# Minibinder design against a Metabacillus indicus MerR-type protein

The target is an HTH merR-type domain-containing protein from Metabacillus indicus, possibly just one domain of it.

Target sequence: MGLRIGQVAKLSGLSVRTIDYYTSCKLLQVERSSSNYRLYSDDVLETLKKISILKQQRLTIAEIRKELFLEKKTEIGNRMSDDTNCRMRLQRKISRLNQVLESASEEERNLVYKELEDRISGIMARLKNR

Starting binder: PSRAMLVLRILFVEFLEHLLENGEDEPLVNAVYEILKEDSKSAKDDPKLKAAYKSMIKMFEALMNGLDPYDEKFMRMVRKVARDLGFKVPQ

Structure prediction before any mutation:
């Protein structure tokens, strides 16, 4: 059981980038091998076919995810608990950032700004090159 | 830039890197959205900060409604947020 991303790309006719994107959007079931690569379920090709059809109907990624998992049941309470934990961790991170930046010198703040400029440029290139 | 603006810049950049590396993370999107909505309430006296919150909230709302981050519309929203945050982002 399990296909590697390159095998999925070859069999589906889709680019590795497209499959990676769909994986990142949680549209595809994936596990990690003992060597830490992604292994896709043996029904991944059927799932990719469904995604293609739904995108032709102009469904958004969220709508496609909902359609693919109609039979999957996820407890609403479990999702709320995950959101709450993520929110608390993020608030702690923001609180620490405020603390660090409050005590930071102007020179240190400028270095952070310069680094962020370089990082946003890379982000824009990656988004555009799709 | 103000401390609040710099925190928003960090959050924006790190979220987008996370999105590109790991894909959509619904708990994270929801958490960021809720924090932005709450924190924006304290930005009423800073027009630049208020504008940055507004465009950033709209971007997260679009993701919550299923906008594909490879859609050109998302790229336009990212550019708008980047400009509102004060980044030097060419077209």
């Amino acid at each position: 059981m399990g296909l590697r991303i390159g095998q999925v790309a070859k069999l589906s006719g889709l680019s590795v980038r497209t499959i990676d994107y769909y994986t990142s959007c949680k549209l595809l079931q994936v596990e990690r091998s003992s060597s830490n690569y992604r292994l896709y379920s043996d029904d991944v090709l059927e799932t990719l076919k469904k995604i293609s059809i739904l995108k032709q109907q102009r469904l958004t990624i969220a709508e496609i995810r909902k359609e693919l998992f109609l039979e999957k049941k996820t407890e609403i309470g479990n999702r709320m608990s995950d959101d709450t934990n993520c929110r608390m961790r993020l608030q702690r991170k923001i609180s620490r950032l405020n603390q660090v930046l409050e005590s930071a010198s102007e020179e240190e703040r400028n270095l952070v700004y310069k680094e962020l400029e370089d990082r946003i440029s890379g982000i824009m290139a990656r988004l555009k090159n799709r | 830039p103000s401390r609040a603006m710099l925190v928003l810049r960090i959050l924006f950049v790190e979220f987008l890197e996370h999105l590109l590396e790991n894909g959509e993370d619904e708990p994270l999107v929801n958490a960021v959205y809720e924090i932005l909505k709450e924190d924006s309430k304290s930005a009423k006296d800073d027009p630049k900060l208020k504008a940055a919150y507004k465009s950033m909230i709209k971007m997260f709302e679009a993701l919550m409604n299923g906008l594909d981050p490879y859609d050109e519309k998302f790229m336009r929203m990212v550019r708008k947020v980047a400009r509102d945050l004060g980044f030097k982002v060419p077209q």

All structures and effects on binding described here are computed, and none has been tested experimentally.

Trial 1. Following Glu17Trp, Asp25Leu and Pro27Ser, the binder is predicted to hold the target less tightly. In binder helix 1, Trp17 still meets target Ile123 but cannot keep glutamate's salt bridge to target Arg119. In helix 2, Ser27 only grazes target Asp83 and Cys86, where proline rested. Loop residue Leu25 gains a faint touch on target Phe69, probably too little to compensate. The parent stays.

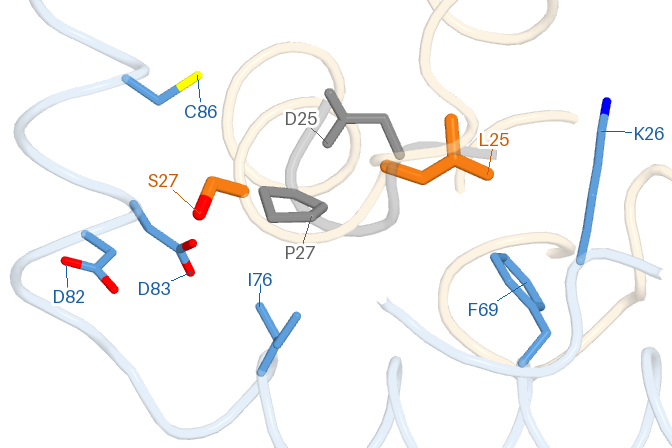
Pro27Ser and Asp25Leu near target Phe69, Asp83 and Cys86, with old side chains gray, new ones orange and target residues blue. In every panel, a dashed line is a polar contact in that particular model; only those that persist from model to model count as bonds in the text.

Trial 2. The prediction is that Arg9Val, Leu20Arg and Pro69Ala weaken binding. In helix 1, Leu20 lies against target Ile123, Arg126 and Leu127. Arginine keeps only Arg126, setting like charges side by side, a plausible penalty. Val9 adds target Leu116, loop residue Ala69 loses target Tyr21, and the binder shifts. The mutations are dropped.

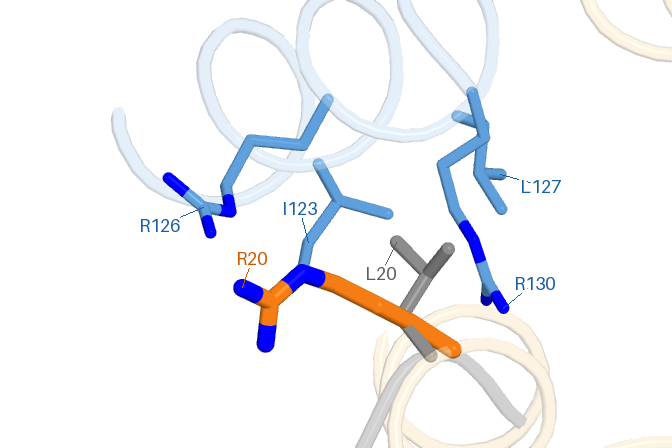
Leu20Arg with target Ile123, Arg126, Leu127 and Arg130.

Trial 3. Once Arg3Ile is introduced, the modeled interaction strengthens. This residue near the start of helix 1 gives up a hydrogen bond to target Asn98, keeps its packing against Asn98, Leu101 and Glu102, and reaches Arg109. A compact hydrophobic side chain may suit Leu101 and avoid placing positive charge near Arg109, though the binder also shifts. This design becomes the parent.

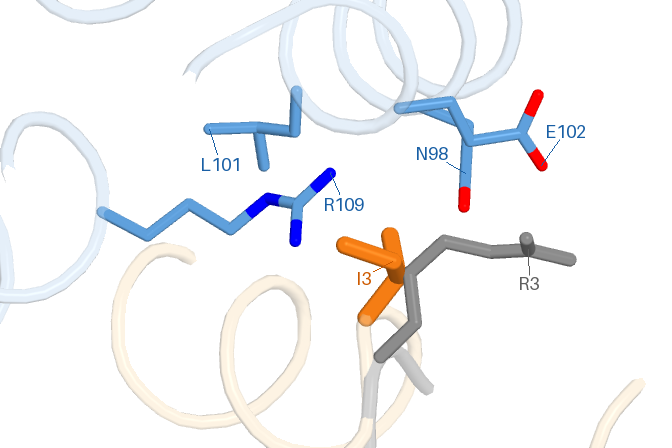
Arg3Ile with target Asn98, Leu101, Glu102 and Arg109.

Trial 4. For Glu14Asp, the prediction is essentially no change from the parent. The shorter acid in helix 1 loses contact with target Arg65, Leu68 and Phe69 but retains the salt bridge to Arg119, suggesting that the lost contacts contribute little. The parent stays.

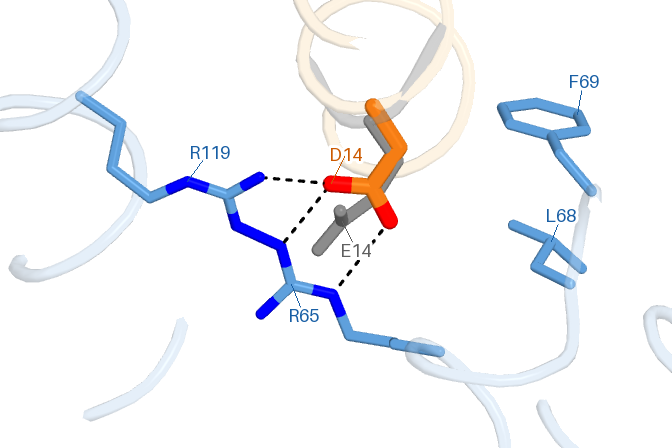
Glu14Asp with target Arg65, Leu68, Phe69 and Arg119.

Trial 5. With Pro1Ser, Ile10Ser and Glu34Ser, the predicted binding outlook is positive. In helix 1, Ser10 trades isoleucine's contacts with target Arg65, Leu97 and Val112 for Leu116. Binder Leu6 and Val7 take over Val112 and Leu97 respectively, so the smaller residue may let its neighbors settle closer. In helix 2, Ser34 hydrogen-bonds to target Arg87, which glutamate simply leaned against. Position 1 has no steady contact either way. Credit cannot be divided, and all three mutations join Ile3 in the new parent.

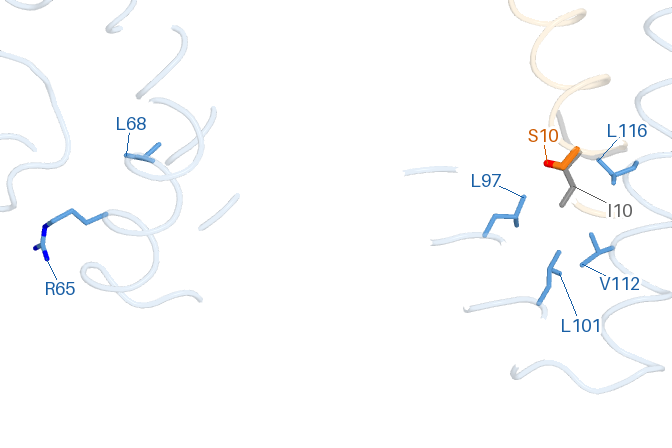
Ile10Ser with target Arg65, Leu97, Val112 and Leu116.

Trial 6. Following Leu6Ile, Ala31Thr and Met75Leu, the binder is expected to hold the target much less tightly. Ile6 in helix 1 loses target Val112 and Tyr113, and Thr31 in helix 2 loses target Cys86. Both new side chains branch close to the backbone, which may spoil a snug helical fit. Leu75 in helix 4 keeps target Met124 and Leu127 and adds Lys128. The parent stays.

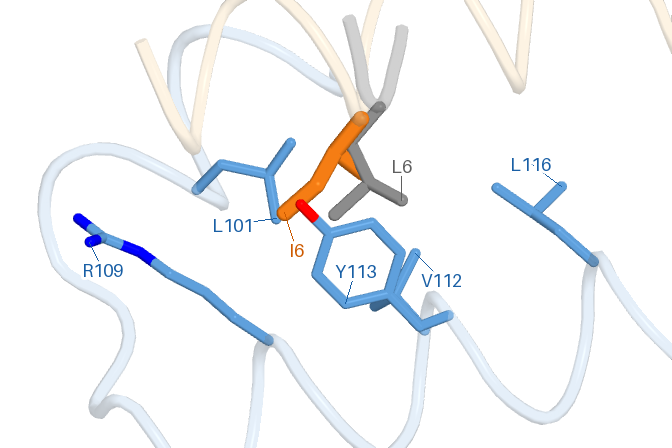
Leu6Ile with target Leu101, Arg109, Val112 and Tyr113.

Trial 7. Arg9Gln is predicted to leave binding about the same. Glutamine lies against target Tyr113 as arginine does, so positive charge seems unnecessary at this helix 1 position. The mutation is not kept.

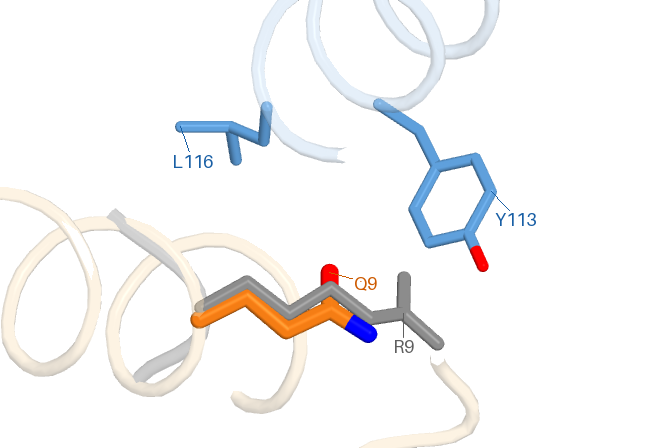
Arg9Gln with target Tyr113 and Leu116.

Trial 8. Once Arg9Trp, Leu16Phe and Tyr70Phe are introduced, the modeled interaction weakens sharply. Trp9 spreads from target Tyr113 to Leu116, Glu117 and Ile120, Phe16 adds target Leu127, and loop residue Phe70 keeps target Arg130. However, binder Leu6 loses target Arg109 and Val112, and binder Ser10 loses Leu116. The added bulk may wedge helix 1 out of position. The parent stays.

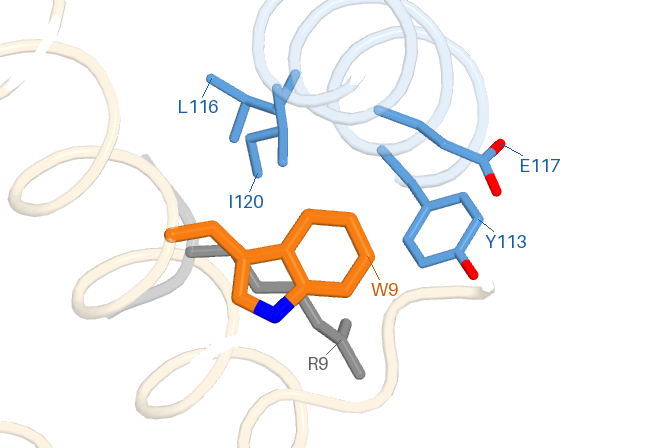
Arg9Trp with target Tyr113, Leu116, Glu117 and Ile120.

Trial 9. For Glu21Asp, modeled binding shows no real change from the parent. Either acid at this helix 1 position forms a salt bridge with target Arg126, whose flexible side chain can probably accommodate the difference in length. Glu21 is retained.

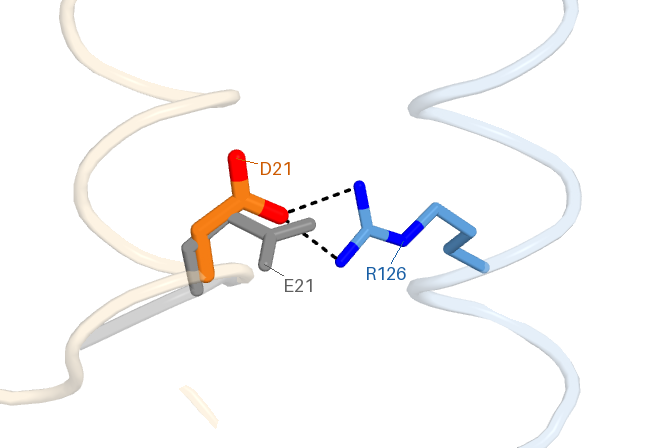
Glu21Asp with target Arg126.

Trial 10. With Glu14Pro, Leu16Glu and Phe87Leu, the predicted binding outlook is strongly negative. The variant cannot be placed reliably on the target, so its contacts are unknown. Proline could disrupt helix 1, and it removes the acid paired with target Lys93. Glu16 puts charge where leucine met target Ile123. Leu87 removes a loop ring that covered target Tyr113, Leu116, Glu117 and Ile120. Any of these could contribute, and the parent stays.

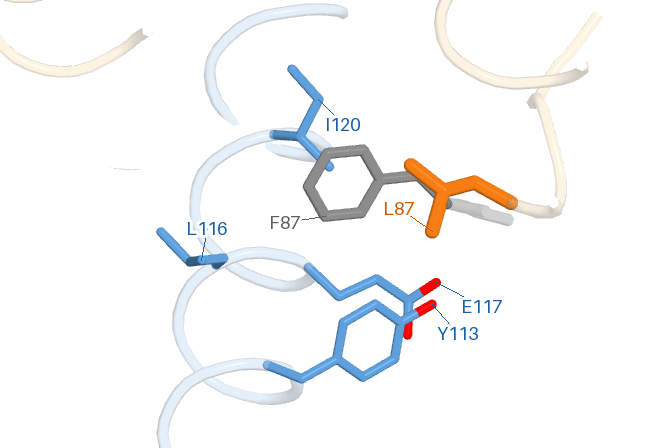
Phe87Leu with target Tyr113, Leu116, Glu117 and Ile120, the variant overlaid on the parent's pose.

Trial 11. Following Val7Met, Ile35Ser and Val78Phe, the binder is predicted to bind far less tightly. Ile35 in helix 2 nestles among target Arg87, Leu90, Gln91 and Ile94, whereas serine has no steady contact. Met7 loses target Leu97 and reaches Leu101 and Glu102. Phe78 in helix 4 extends to target Ile120 and Ile123, perhaps displacing binder Val13, which loses both. The binder shifts, and the mutations are dropped.

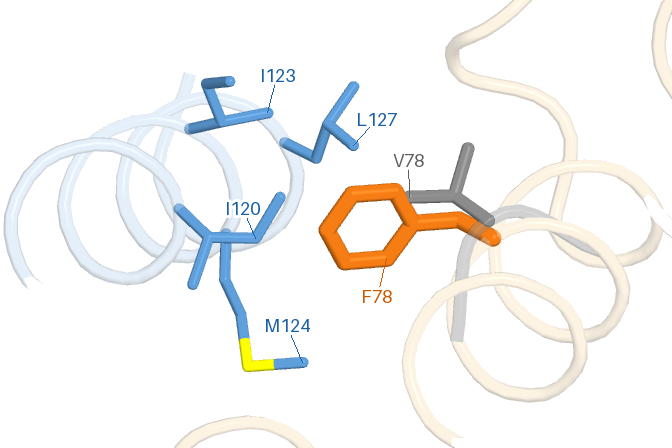
Val78Phe with target Ile120, Ile123, Met124 and Leu127, the parent overlaid on the new pose.

Trial 12. Glu14Asp, now on the parent from trial 5, is expected to leave binding roughly unchanged. Here glutamate pairs with target Lys93, and aspartate pairs with Arg119 instead. Either basic partner appears adequate. The parent stays.

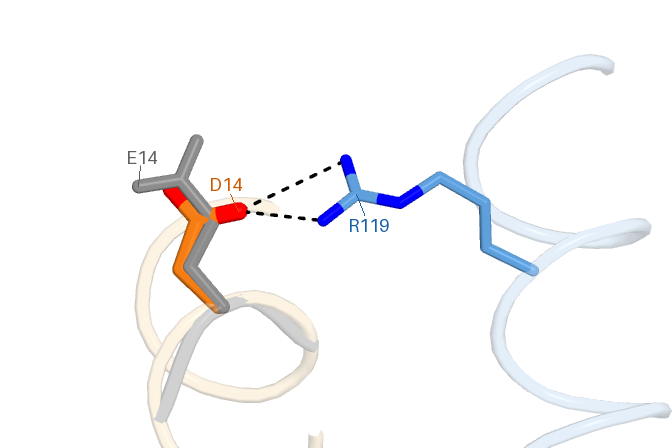
Glu14Asp with target Arg119, the parent overlaid on the new pose.

Trial 13. Once Ile35Lys, Met75Trp and Phe87Tyr are introduced, the modeled interaction weakens greatly. Lys35 only brushes target Ile94, abandoning the rest of isoleucine's patch, where target Arg87 may repel it. Trp75 adds target Lys128, and Tyr87 keeps phenylalanine's partners. The binder shifts, and its Ala31 and Val32 lose target Cys86 and Leu90 respectively, pointing to a loosened helix 2. The parent stays.

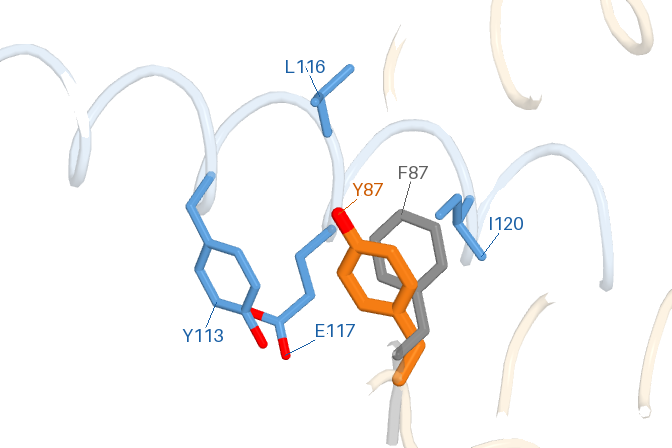
Phe87Tyr with target Tyr113, Leu116, Glu117 and Ile120.

Trial 14. For Arg9Ala, Glu17Met and Leu28Ile, the prediction is a regression from the parent. Ala9 no longer reaches target Tyr113, and Ile28 in helix 2 scarcely meets target Cys86. Met17 keeps target Ile123 but forfeits the Arg119 salt bridge, as tryptophan does in trial 1. The losses may add up, and none of the mutations is kept.

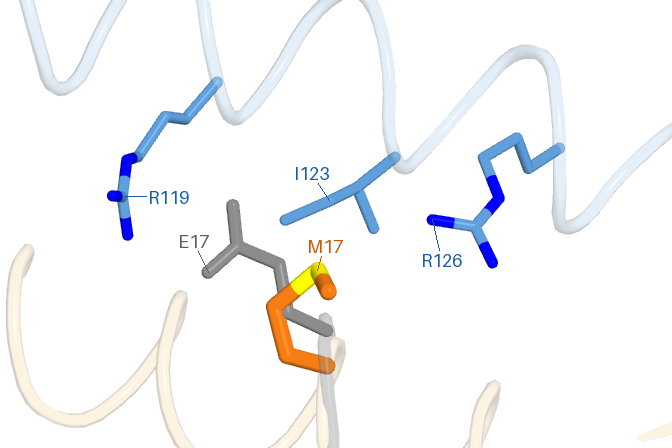
Glu17Met with target Arg119, Ile123 and Arg126.

Trial 15. With Val7Tyr, Leu16Phe and Arg79Asp, the predicted binding outlook is very poor. Tyr7 keeps target Asn98 but loses Leu97, possibly because the ring cannot fit where valine does. Phe16 again adds target Leu127, while position 79 in helix 4 stays marginal. In helix 2, binder Ser34 loses its hydrogen bond to target Arg87, and binder Ile35 loses Ile94. The parent stays.

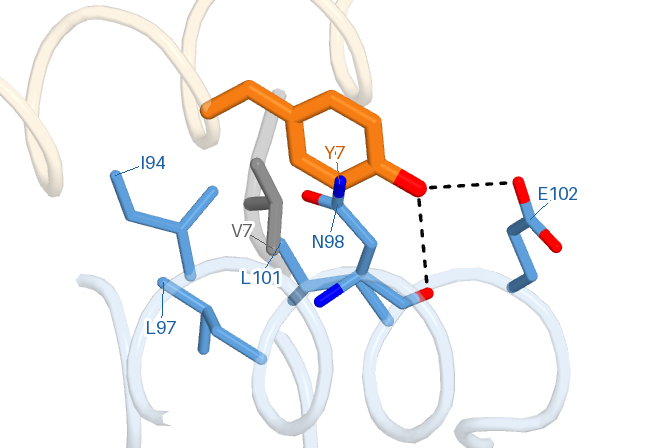
Val7Tyr with target Leu97, Asn98 and Leu101.

Trial 16. Following Gln91Asn, the binder is expected to bind about as tightly as the parent. Neither amide at the binder's C-terminus has a steady target contact, which probably explains the indifference. Gln91 is retained.

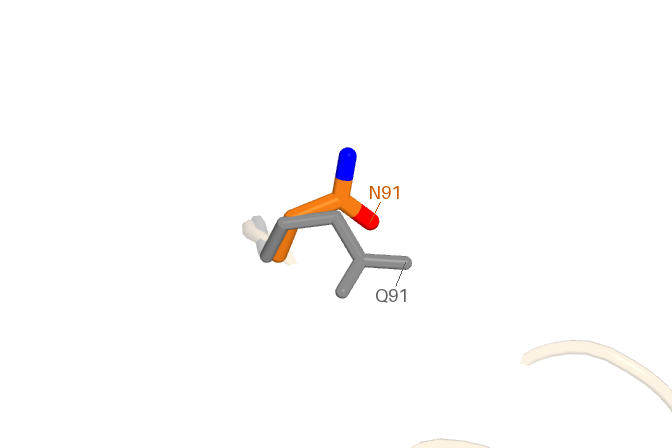
Gln91Asn with no target residue close enough to draw, the parent overlaid on the new pose.

Trial 17. The prediction is that Glu17Met, Ala31Val and Lys88Asn weaken binding greatly. Met17 again lacks the salt bridge to target Arg119. Val31 adds target Asp83 to Cys86 and Arg87, but may crowd a spot sized for alanine. Loop residue Asn88 keeps the backbone hydrogen bond to target Glu117 while losing lysine's packing there. These modest changes do not fully explain so large a drop. The parent stays.

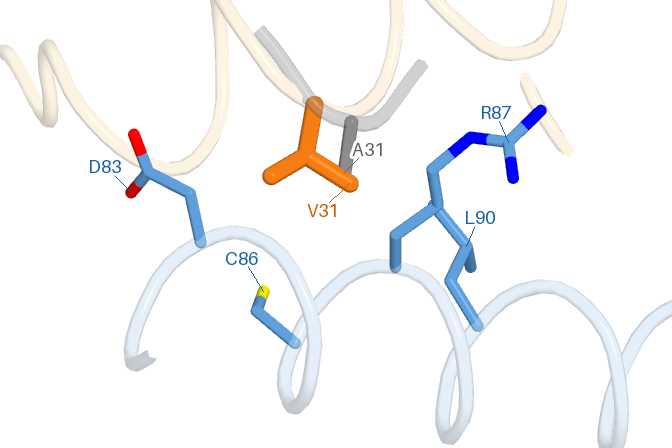
Ala31Val with target Asp83, Cys86, Arg87 and Leu90.

The best design is the one from trial 5, carrying Pro1Ser, Arg3Ile, Ile10Ser and Glu34Ser. Its interface is modeled with confidence, and it is predicted to bind better than the starting binder.

Final binder: SSIAMLVLRSLFVEFLEHLLENGEDEPLVNAVYSILKEDSKSAKDDPKLKAAYKSMIKMFEALMNGLDPYDEKFMRMVRKVARDLGFKVPQ

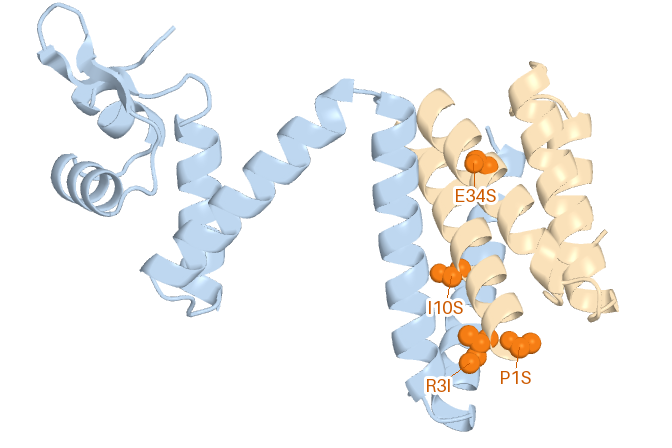
The final complex, with the target pale blue, the binder pale orange and side chains that differ from the start as orange spheres.

The predictions favor modestly sized hydrophobic side chains along binder helix 1: Ile3, Leu6 and Val7 around target Leu97, Leu101 and Val112, and Val13, Leu16 and Leu20 around target Ile123. Acids at binder positions 14, 17 and 21 complement target Lys93, Arg119 and Arg126, with aspartate tolerated at 14 and 21. Position 9 accepts arginine or glutamine against target Tyr113.

In binder helix 2, the predictions favor a small Ala31 beside target Cys86 and a hydrophobic Ile35 against target Leu90 and Ile94. Serines at binder positions 10 and 34 work as part of a combination. Binder Met75 and Val78 cover target Met124 and Leu127, and binder Phe87 covers the patch from target Tyr113 to Ile120.

The changes to avoid are large aromatics at binder positions 7, 9, 16 and 78, branching near the backbone at 6 and 31, polar residues at 35, positive charge at 20, proline in mid-helix and loss of the acid at 17. Each appears only alongside other mutations, so these cautions are inferences. Against this target, extra contacts from a bulkier residue often coincide with lost contacts elsewhere and weaker predicted binding.